Mutating a minibinder against a Mycoplasma thioredoxin family protein

The target is a thioredoxin family protein from Mycoplasma.

Target sequence: MFKQMSWKDAQAVIEKNPADHLLFLNFTTSWCGDCKMMKPIVESVANEYEHNSKITFINIDAEEAKLFREHDNKWKILKVPTMLLLQGSEILERGYEYMPTQILSNWISKKIS

Starting binder: STPLARRIVRTLRRGASPRDLEEMKTMIRNASMAEVLDVEVQLYYAMQEADPGDHVLKDNIRRIAKHAHQVMMAIKKAQQ

The predicted pose of the binder on its target:
Amino acid sequence: MFKQMSWKDAQAVIEKNPADHLLFLNFTTSWCGDCKMMKPIVESVANEYEHNSKITFINIDAEEAKLFREHDNKWKILKVPTMLLLQGSEILERGYEYMPTQILSNWISKKIS
Amino acid sequence: STPLARRIVRTLRRGASPRDLEEMKTMIRNASMAEVLDVEVQLYYAMQEADPGDHVLKDNIRRIAKHAHQVMMAIKKAQQ
Repeated sequence: MFKQMSWKDAQAVIEKNPADHLLFLNFTTSWCGDCKMMKPIVESVANEYEHNSKITFINIDAEEAKLFREHDNKWKILKVPTMLLLQGSEILERGYEYMPTQILSNWISKKIS
Repeated sequence: STPLARRIVRTLRRGASPRDLEEMKTMIRNASMAEVLDVEVQLYYAMQEADPGDHVLKDNIRRIAKHAHQVMMAIKKAQQ
């Protein structure tokens, strides 16, 4: 289940995230057509891990965050949607626009033991 | 890759007509779970390789990818 968060709240979660805990971040905008196409796909992945305490799924509005097309940061939200997998505060994977469930689920399964 | 996924990607790259797109959707609806998974993976690679300005190709990939996901979800639901 995705939690919708402001960027300020998401940053607090990331900062406090245990070193071995996974965060799946989905950066979207309200006008984004690819975000609408990807919504059922990312929800399918989140539902697969719904009862897994080792991963949390977070939605963030990239414009509210002031990150969309901003290059001078580690997040690199250059297109929408941007999907990131974090472990602790470290970015392990980044994907843009279309990502099938198999690829996203594989990102997670490689790290969950 | 499967023959189905190769045929779909080849047709998309050549310029799929509306009839081609409907035919692809029908083929995906009748495909095995393994074939649909491969279609999704090969569409991912096709999107990565597409020229950024080829909006028609990218839009058609999105249409077929959305359909493939819907078919995958229906297959998984039927297995429950």

All structures and binding effects described here come from prediction, not from measurement.

Trial 1. As a result of R62->S, much predicted affinity is lost relative to the starting design, which is the reference until a variant beats it. On binder helix 4, R62 lies against target D34 and M37 and forms a salt bridge with D34. With serine, the binder cannot be placed reliably, probably because this position needs arginine's reach, its charge or both.

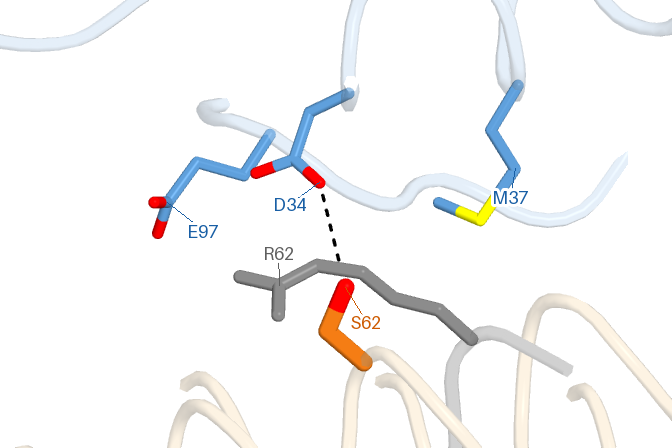
R62->S near target D34, M37 and E97, with the old side chain gray, the new one orange and target residues blue. Throughout, dashed lines are the polar contacts of just the one model drawn; the description keeps to bonds found in a majority of the models.

Trial 2. E40->D + V41->F + R62->E against the reference: a large predicted advantage to the reference. On binder helix 3, E40 makes a backbone hydrogen bond to target Y98 and rests on target P100, while V41 grazes target Q102. The variant has no dependable bound structure. An acid at position 62 could repel target D34, but the three effects cannot be separated.

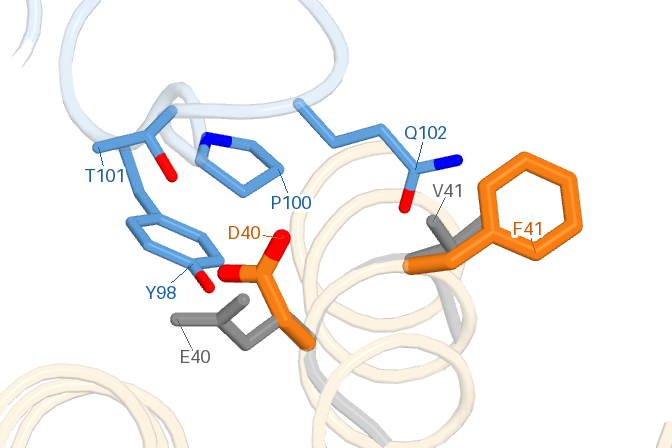
E40->D + V41->F overlaid on the reference pose, with target Y98, P100, T101 and Q102.

Trial 3. Modelling E40->L + Y44->I + M73->L suggests much poorer binding. The ring of binder Y44, on helix 3, covers a nonpolar patch of target M99, P100 and I103, whereas binder M73 only brushes target S44. Isoleucine may cover that patch less well, though the variant's placement is too uncertain to tell.

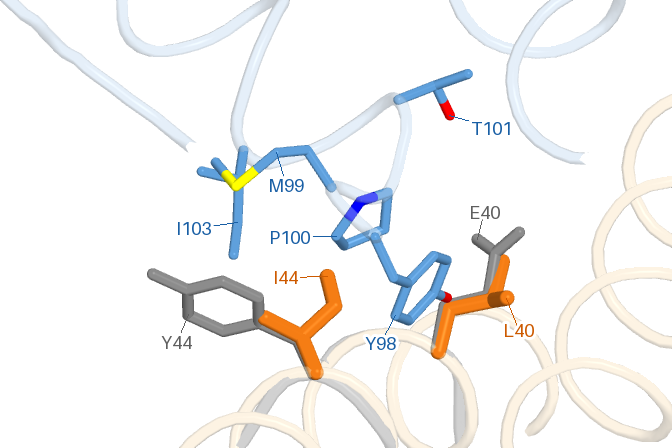
Y44->I + E40->L overlaid on the reference pose, with target Y98, M99, P100 and I103.

Trial 4. With H69->E, predicted affinity falls. Binder H69, on helix 4, sits against target P40 and I41 and hydrogen-bonds to target S44. Glutamate keeps the I41 contact and hydrogen-bonds to the backbone and side chain of target T101, but leaves P40 and S44. The new bonds apparently do not repay what the ring supplied.

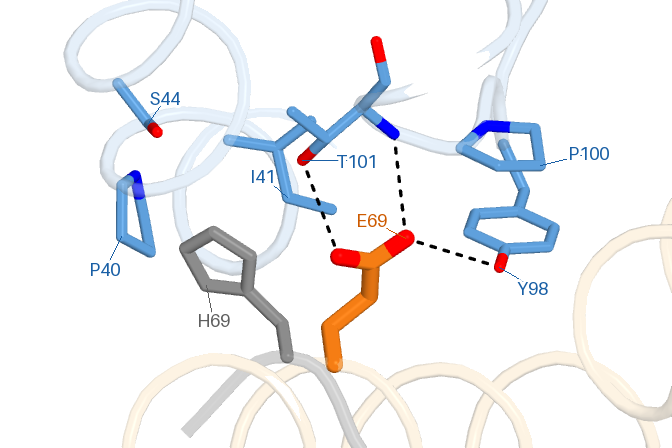
H69->E with target P40, I41, S44 and T101.

Trial 5. Between H69->N and the reference, the prediction strongly favors the reference. Asparagine can hydrogen-bond as histidine does, yet no convincing complex emerges. This suggests that a polar group is insufficient without the bulk to cover target P40 and I41.

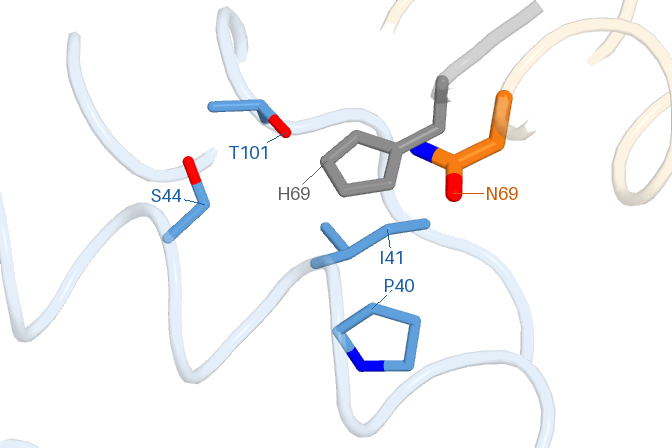
H69->N with target P40, I41, S44 and T101.

Trial 6. Evaluating L37->P + Y44->T + H69->N points to far weaker predicted binding. Binder L37 lightly touches target Q102 in the reference, and the variant's contacts are unresolved. H69->N is already damaging alone. In addition, proline may distort helix 3, and threonine offers much less surface than tyrosine.

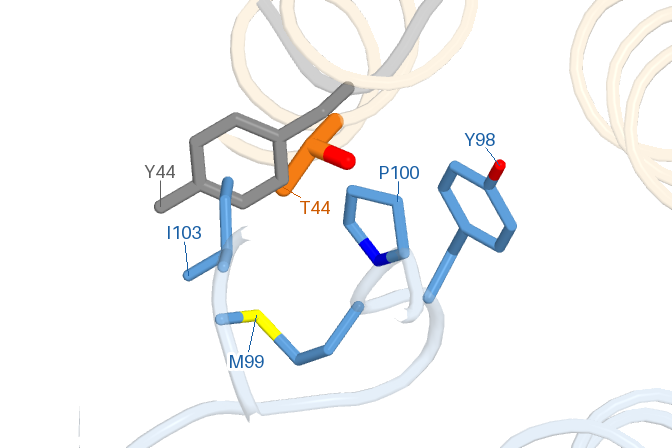
Y44->T with target Y98, M99, P100 and I103.

Trial 7. L43->F + Y44->T + R62->Y costs a great deal of predicted affinity. Binder L43 only skims target Y98, but the other mutations remove the ring over target P100 and the charge paired with target D34. Those losses are plausible causes, although there is no trustworthy variant complex to inspect.

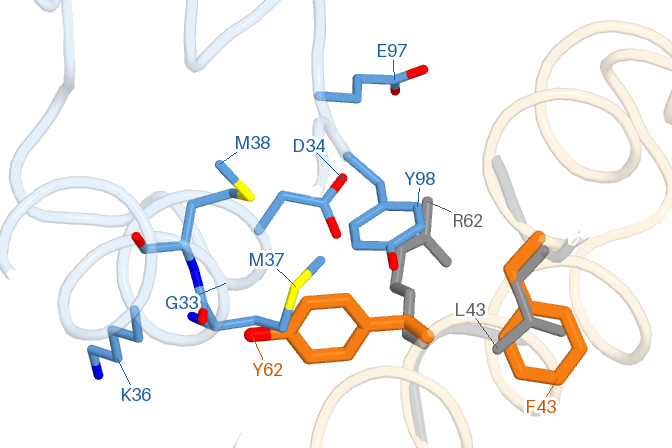
R62->Y + L43->F overlaid on the reference pose, with target residues including D34, M37, E97 and Y98.

Trial 8. L37->F against the reference: the predicted advantage goes to the reference. Phenylalanine on helix 3 presses against target Q102, which leucine hardly reaches. The contacts do not explain the loss, but they show that more contact need not mean a better design.

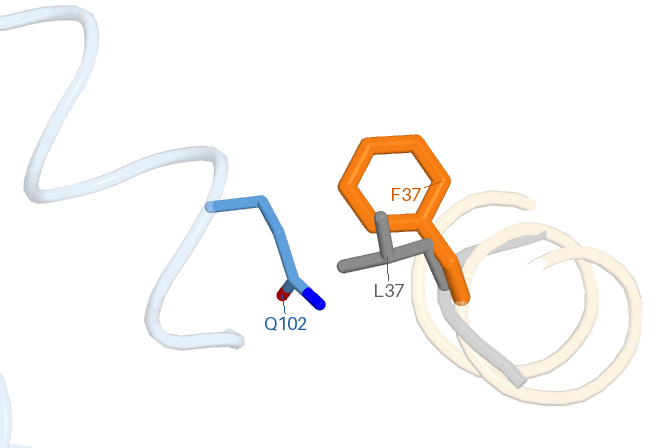
L37->F beside target Q102.

Trial 9. Modelling L37->I + L43->R + R62->K suggests much poorer binding. Lysine preserves the positive charge used against target D34, yet the binder finds no well-defined position. Arginine's broad, flat tip may matter at 62, or a charge may be unwelcome at 43 near target Y98. Neither idea is tested alone.

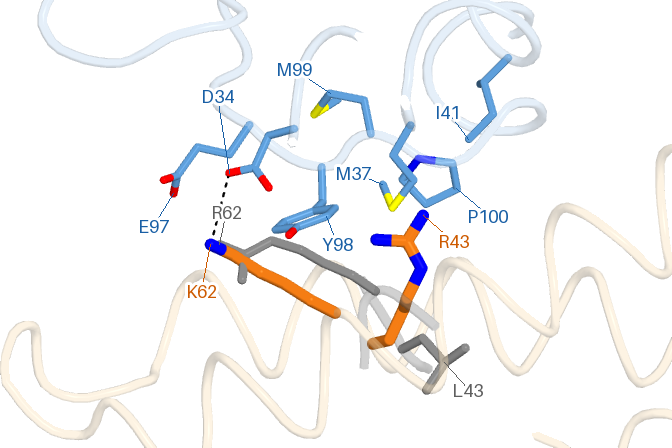
R62->K + L43->R with target residues including D34, M37, E97 and Y98.

Trial 10. As a result of E40->L, predicted affinity drops sharply. The backbone hydrogen bond to target Y98 survives, but the residue now leans on target Q102 instead of P100, and binder H69 loses touch with target P40. Glutamate may therefore help seat the binder as a whole.

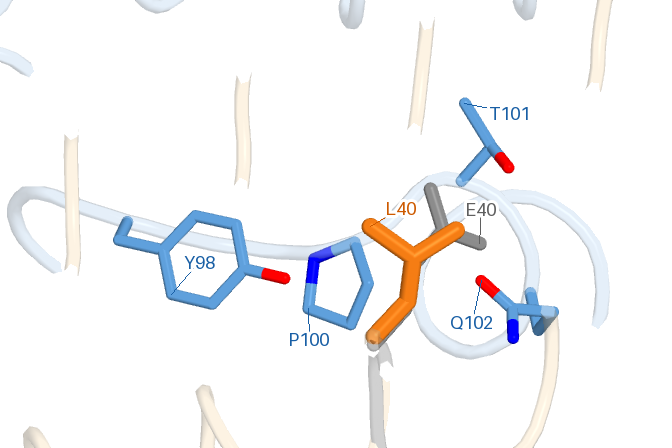
E40->L with target Y98, P100, T101 and Q102.

Trial 11. H69->F against the reference: the predicted advantage goes to the variant, which becomes the new reference. Phenylalanine gives up the hydrogen bond to target S44 and lies against target P40, I41 and S44. Binder V41 also settles onto target Q102. A larger, nonpolar ring seems to suit this mostly hydrophobic stretch of target helix.

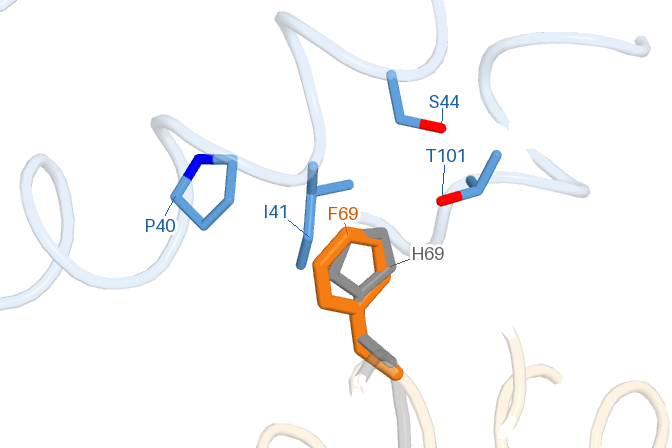
H69->F with target P40, I41, S44 and T101.

Trial 12. The calculation for V41->T + K58->E + F69->N suggests far poorer binding. No reliable binding geometry remains, as in the other trials with asparagine at 69. Binder K58, on helix 4, just reaches target E97, so glutamate there might add repulsion. Threonine also makes position 41 more polar, with unknown effect.

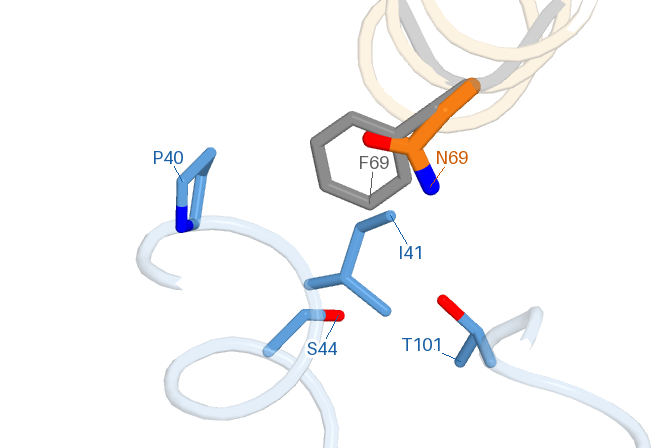
F69->N overlaid on the reference pose, with target P40, I41, S44 and T101.

Trial 13. With L37->M + A46->L + K58->I, much predicted affinity is lost. Binder L37 rests on target Q102 in the current reference, and methionine keeps that contact while adding a backbone hydrogen bond. Position 46 has no lasting target contact before or after, and I58 loses the faint touch on target E97. These small changes leave the large loss unexplained.

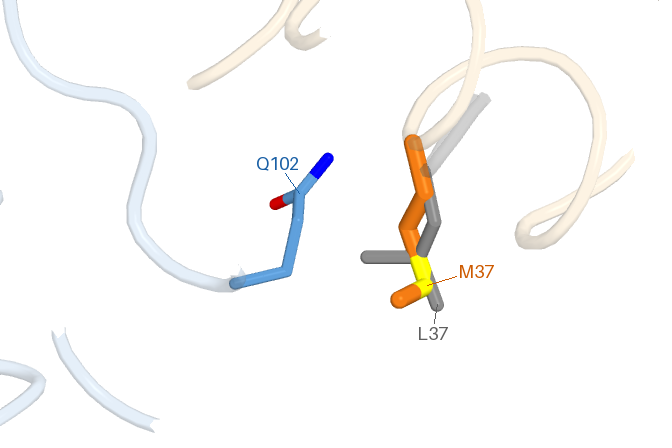
L37->M beside target Q102.

Trial 14. Between F69->A and the reference, predicted binding heavily favors the reference. Cutting the ring back to a methyl group leaves no credible complex. Alanine is nonpolar and favors helices, so the likely problem is its inability to reach across target P40 and I41.

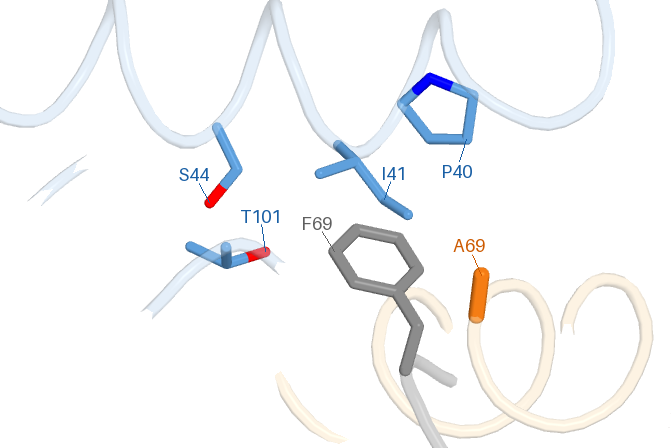
F69->A with target P40, I41, S44 and T101.

Trial 15. Modelling M47->F + V56->A + M72->H suggests better binding, and all three mutations join H69->F in the reference. On helix 3, M47 only grazes target Y98, whereas F47 lies against both E97 and Y98 of that loop. Binder R62 also gains a salt bridge to target E97. Position 56 has no steady target contact either way, and position 72 goes from resting on target T101 to brushing T101 and Q102. F47 is a plausible contributor, but no variant isolates it.

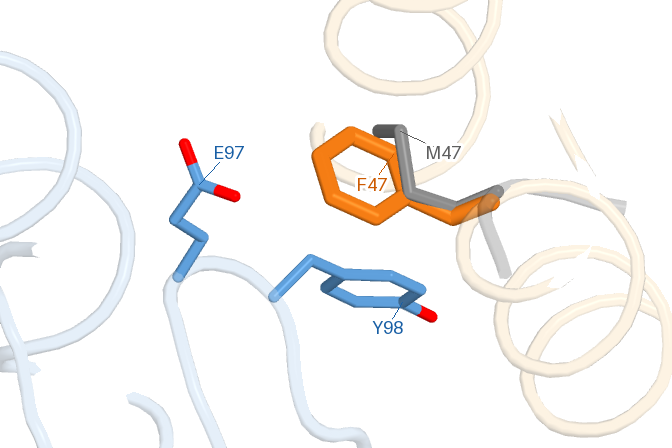
M47->F with target E97 and Y98.

Trial 16. As a result of Q42->E + Y45->L + F47->L, predicted affinity declines. Binder L47 still meets target Y98 but no longer E97, which fits a benefit from the broader ring. However, position 45 also loses its light touch on target I103, and position 42 gains a charge without contacting the target, so the cause may be shared.

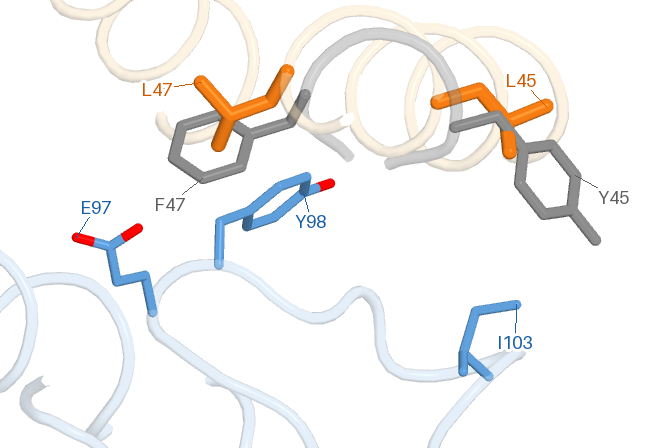
F47->L + Y45->L with target E97, Y98 and I103.

Trial 17. L37->N + Y44->I + H72->Y against the reference: a wide predicted advantage to the reference. There, binder L37 touches target Q102 and makes a backbone hydrogen bond to it, Y44 spans target Y98, M99, P100 and I103, and H72 is peripheral. The variant cannot be positioned with confidence, possibly because it loses that broad tyrosine contact.

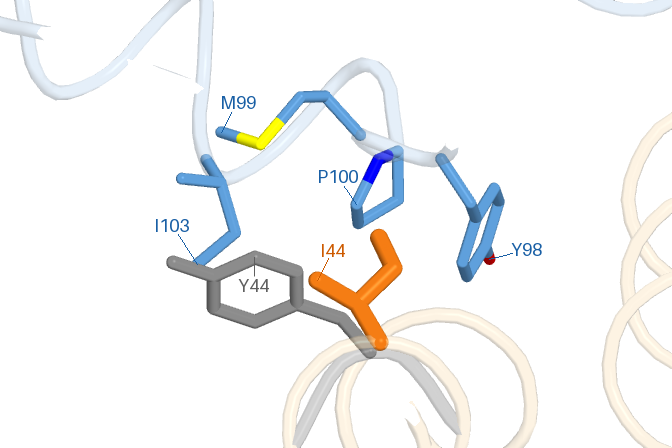
Y44->I overlaid on the reference pose, with target Y98, M99, P100 and I103.

Trial 18. The calculation for E40->F + Y44->L + R62->H suggests much poorer binding. The mutations remove the glutamate that now hydrogen-bonds to target Q102, the tyrosine over target P100 and the arginine bridging target D34 and E97. The variant's placement is uncertain, and any of these losses could matter.

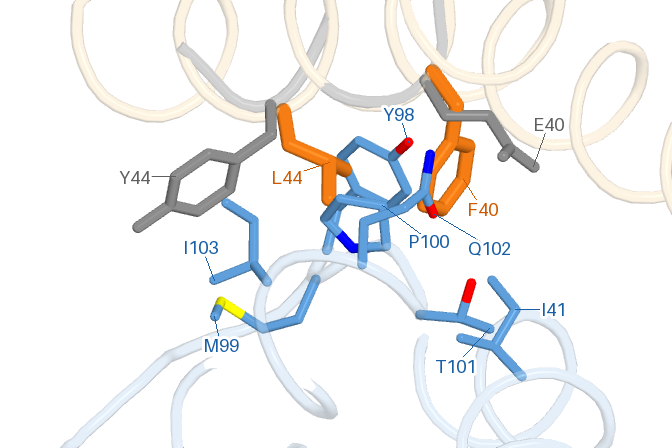
Y44->L + E40->F overlaid on the reference pose, with target residues including Y98, P100, Q102 and I103.

The best design is that of trial 15, carrying M47->F + V56->A + H69->F + M72->H, and it is predicted to bind far better than the start.

Final binder: STPLARRIVRTLRRGASPRDLEEMKTMIRNASMAEVLDVEVQLYYAFQEADPGDHALKDNIRRIAKHAFQVHMAIKKAQQ

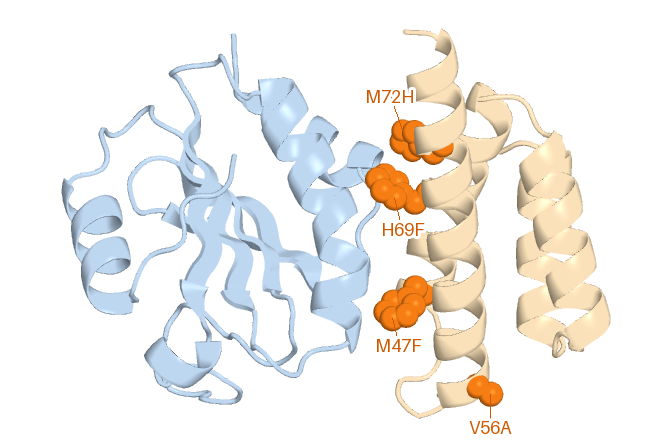
The final complex, with the target pale blue, the binder pale orange and side chains that differ from the start as orange spheres.

The predictions favor a binder whose helix 3 covers the target from E97 to I103. That means tyrosine at 44 over target Y98, M99, P100 and I103, and phenylalanine at 47 against target E97 and Y98, though both preferences rest on combined mutations. Glutamate is favored at 40, with L37 and V41 joining it around target Q102. On helix 4, the predictions favor arginine at 62, between target D34 and E97, and a nonpolar aromatic ring at 69, which in the final design meets target P40, I41 and T101. Binder A65 also rests on target Y98 but is never varied.

The changes to avoid, by these predictions, are small or acidic residues at 69, serine at 62, leucine at 40 and phenylalanine at 37. Every combination that replaces Y44 or R62 also fares much worse, so both are best kept.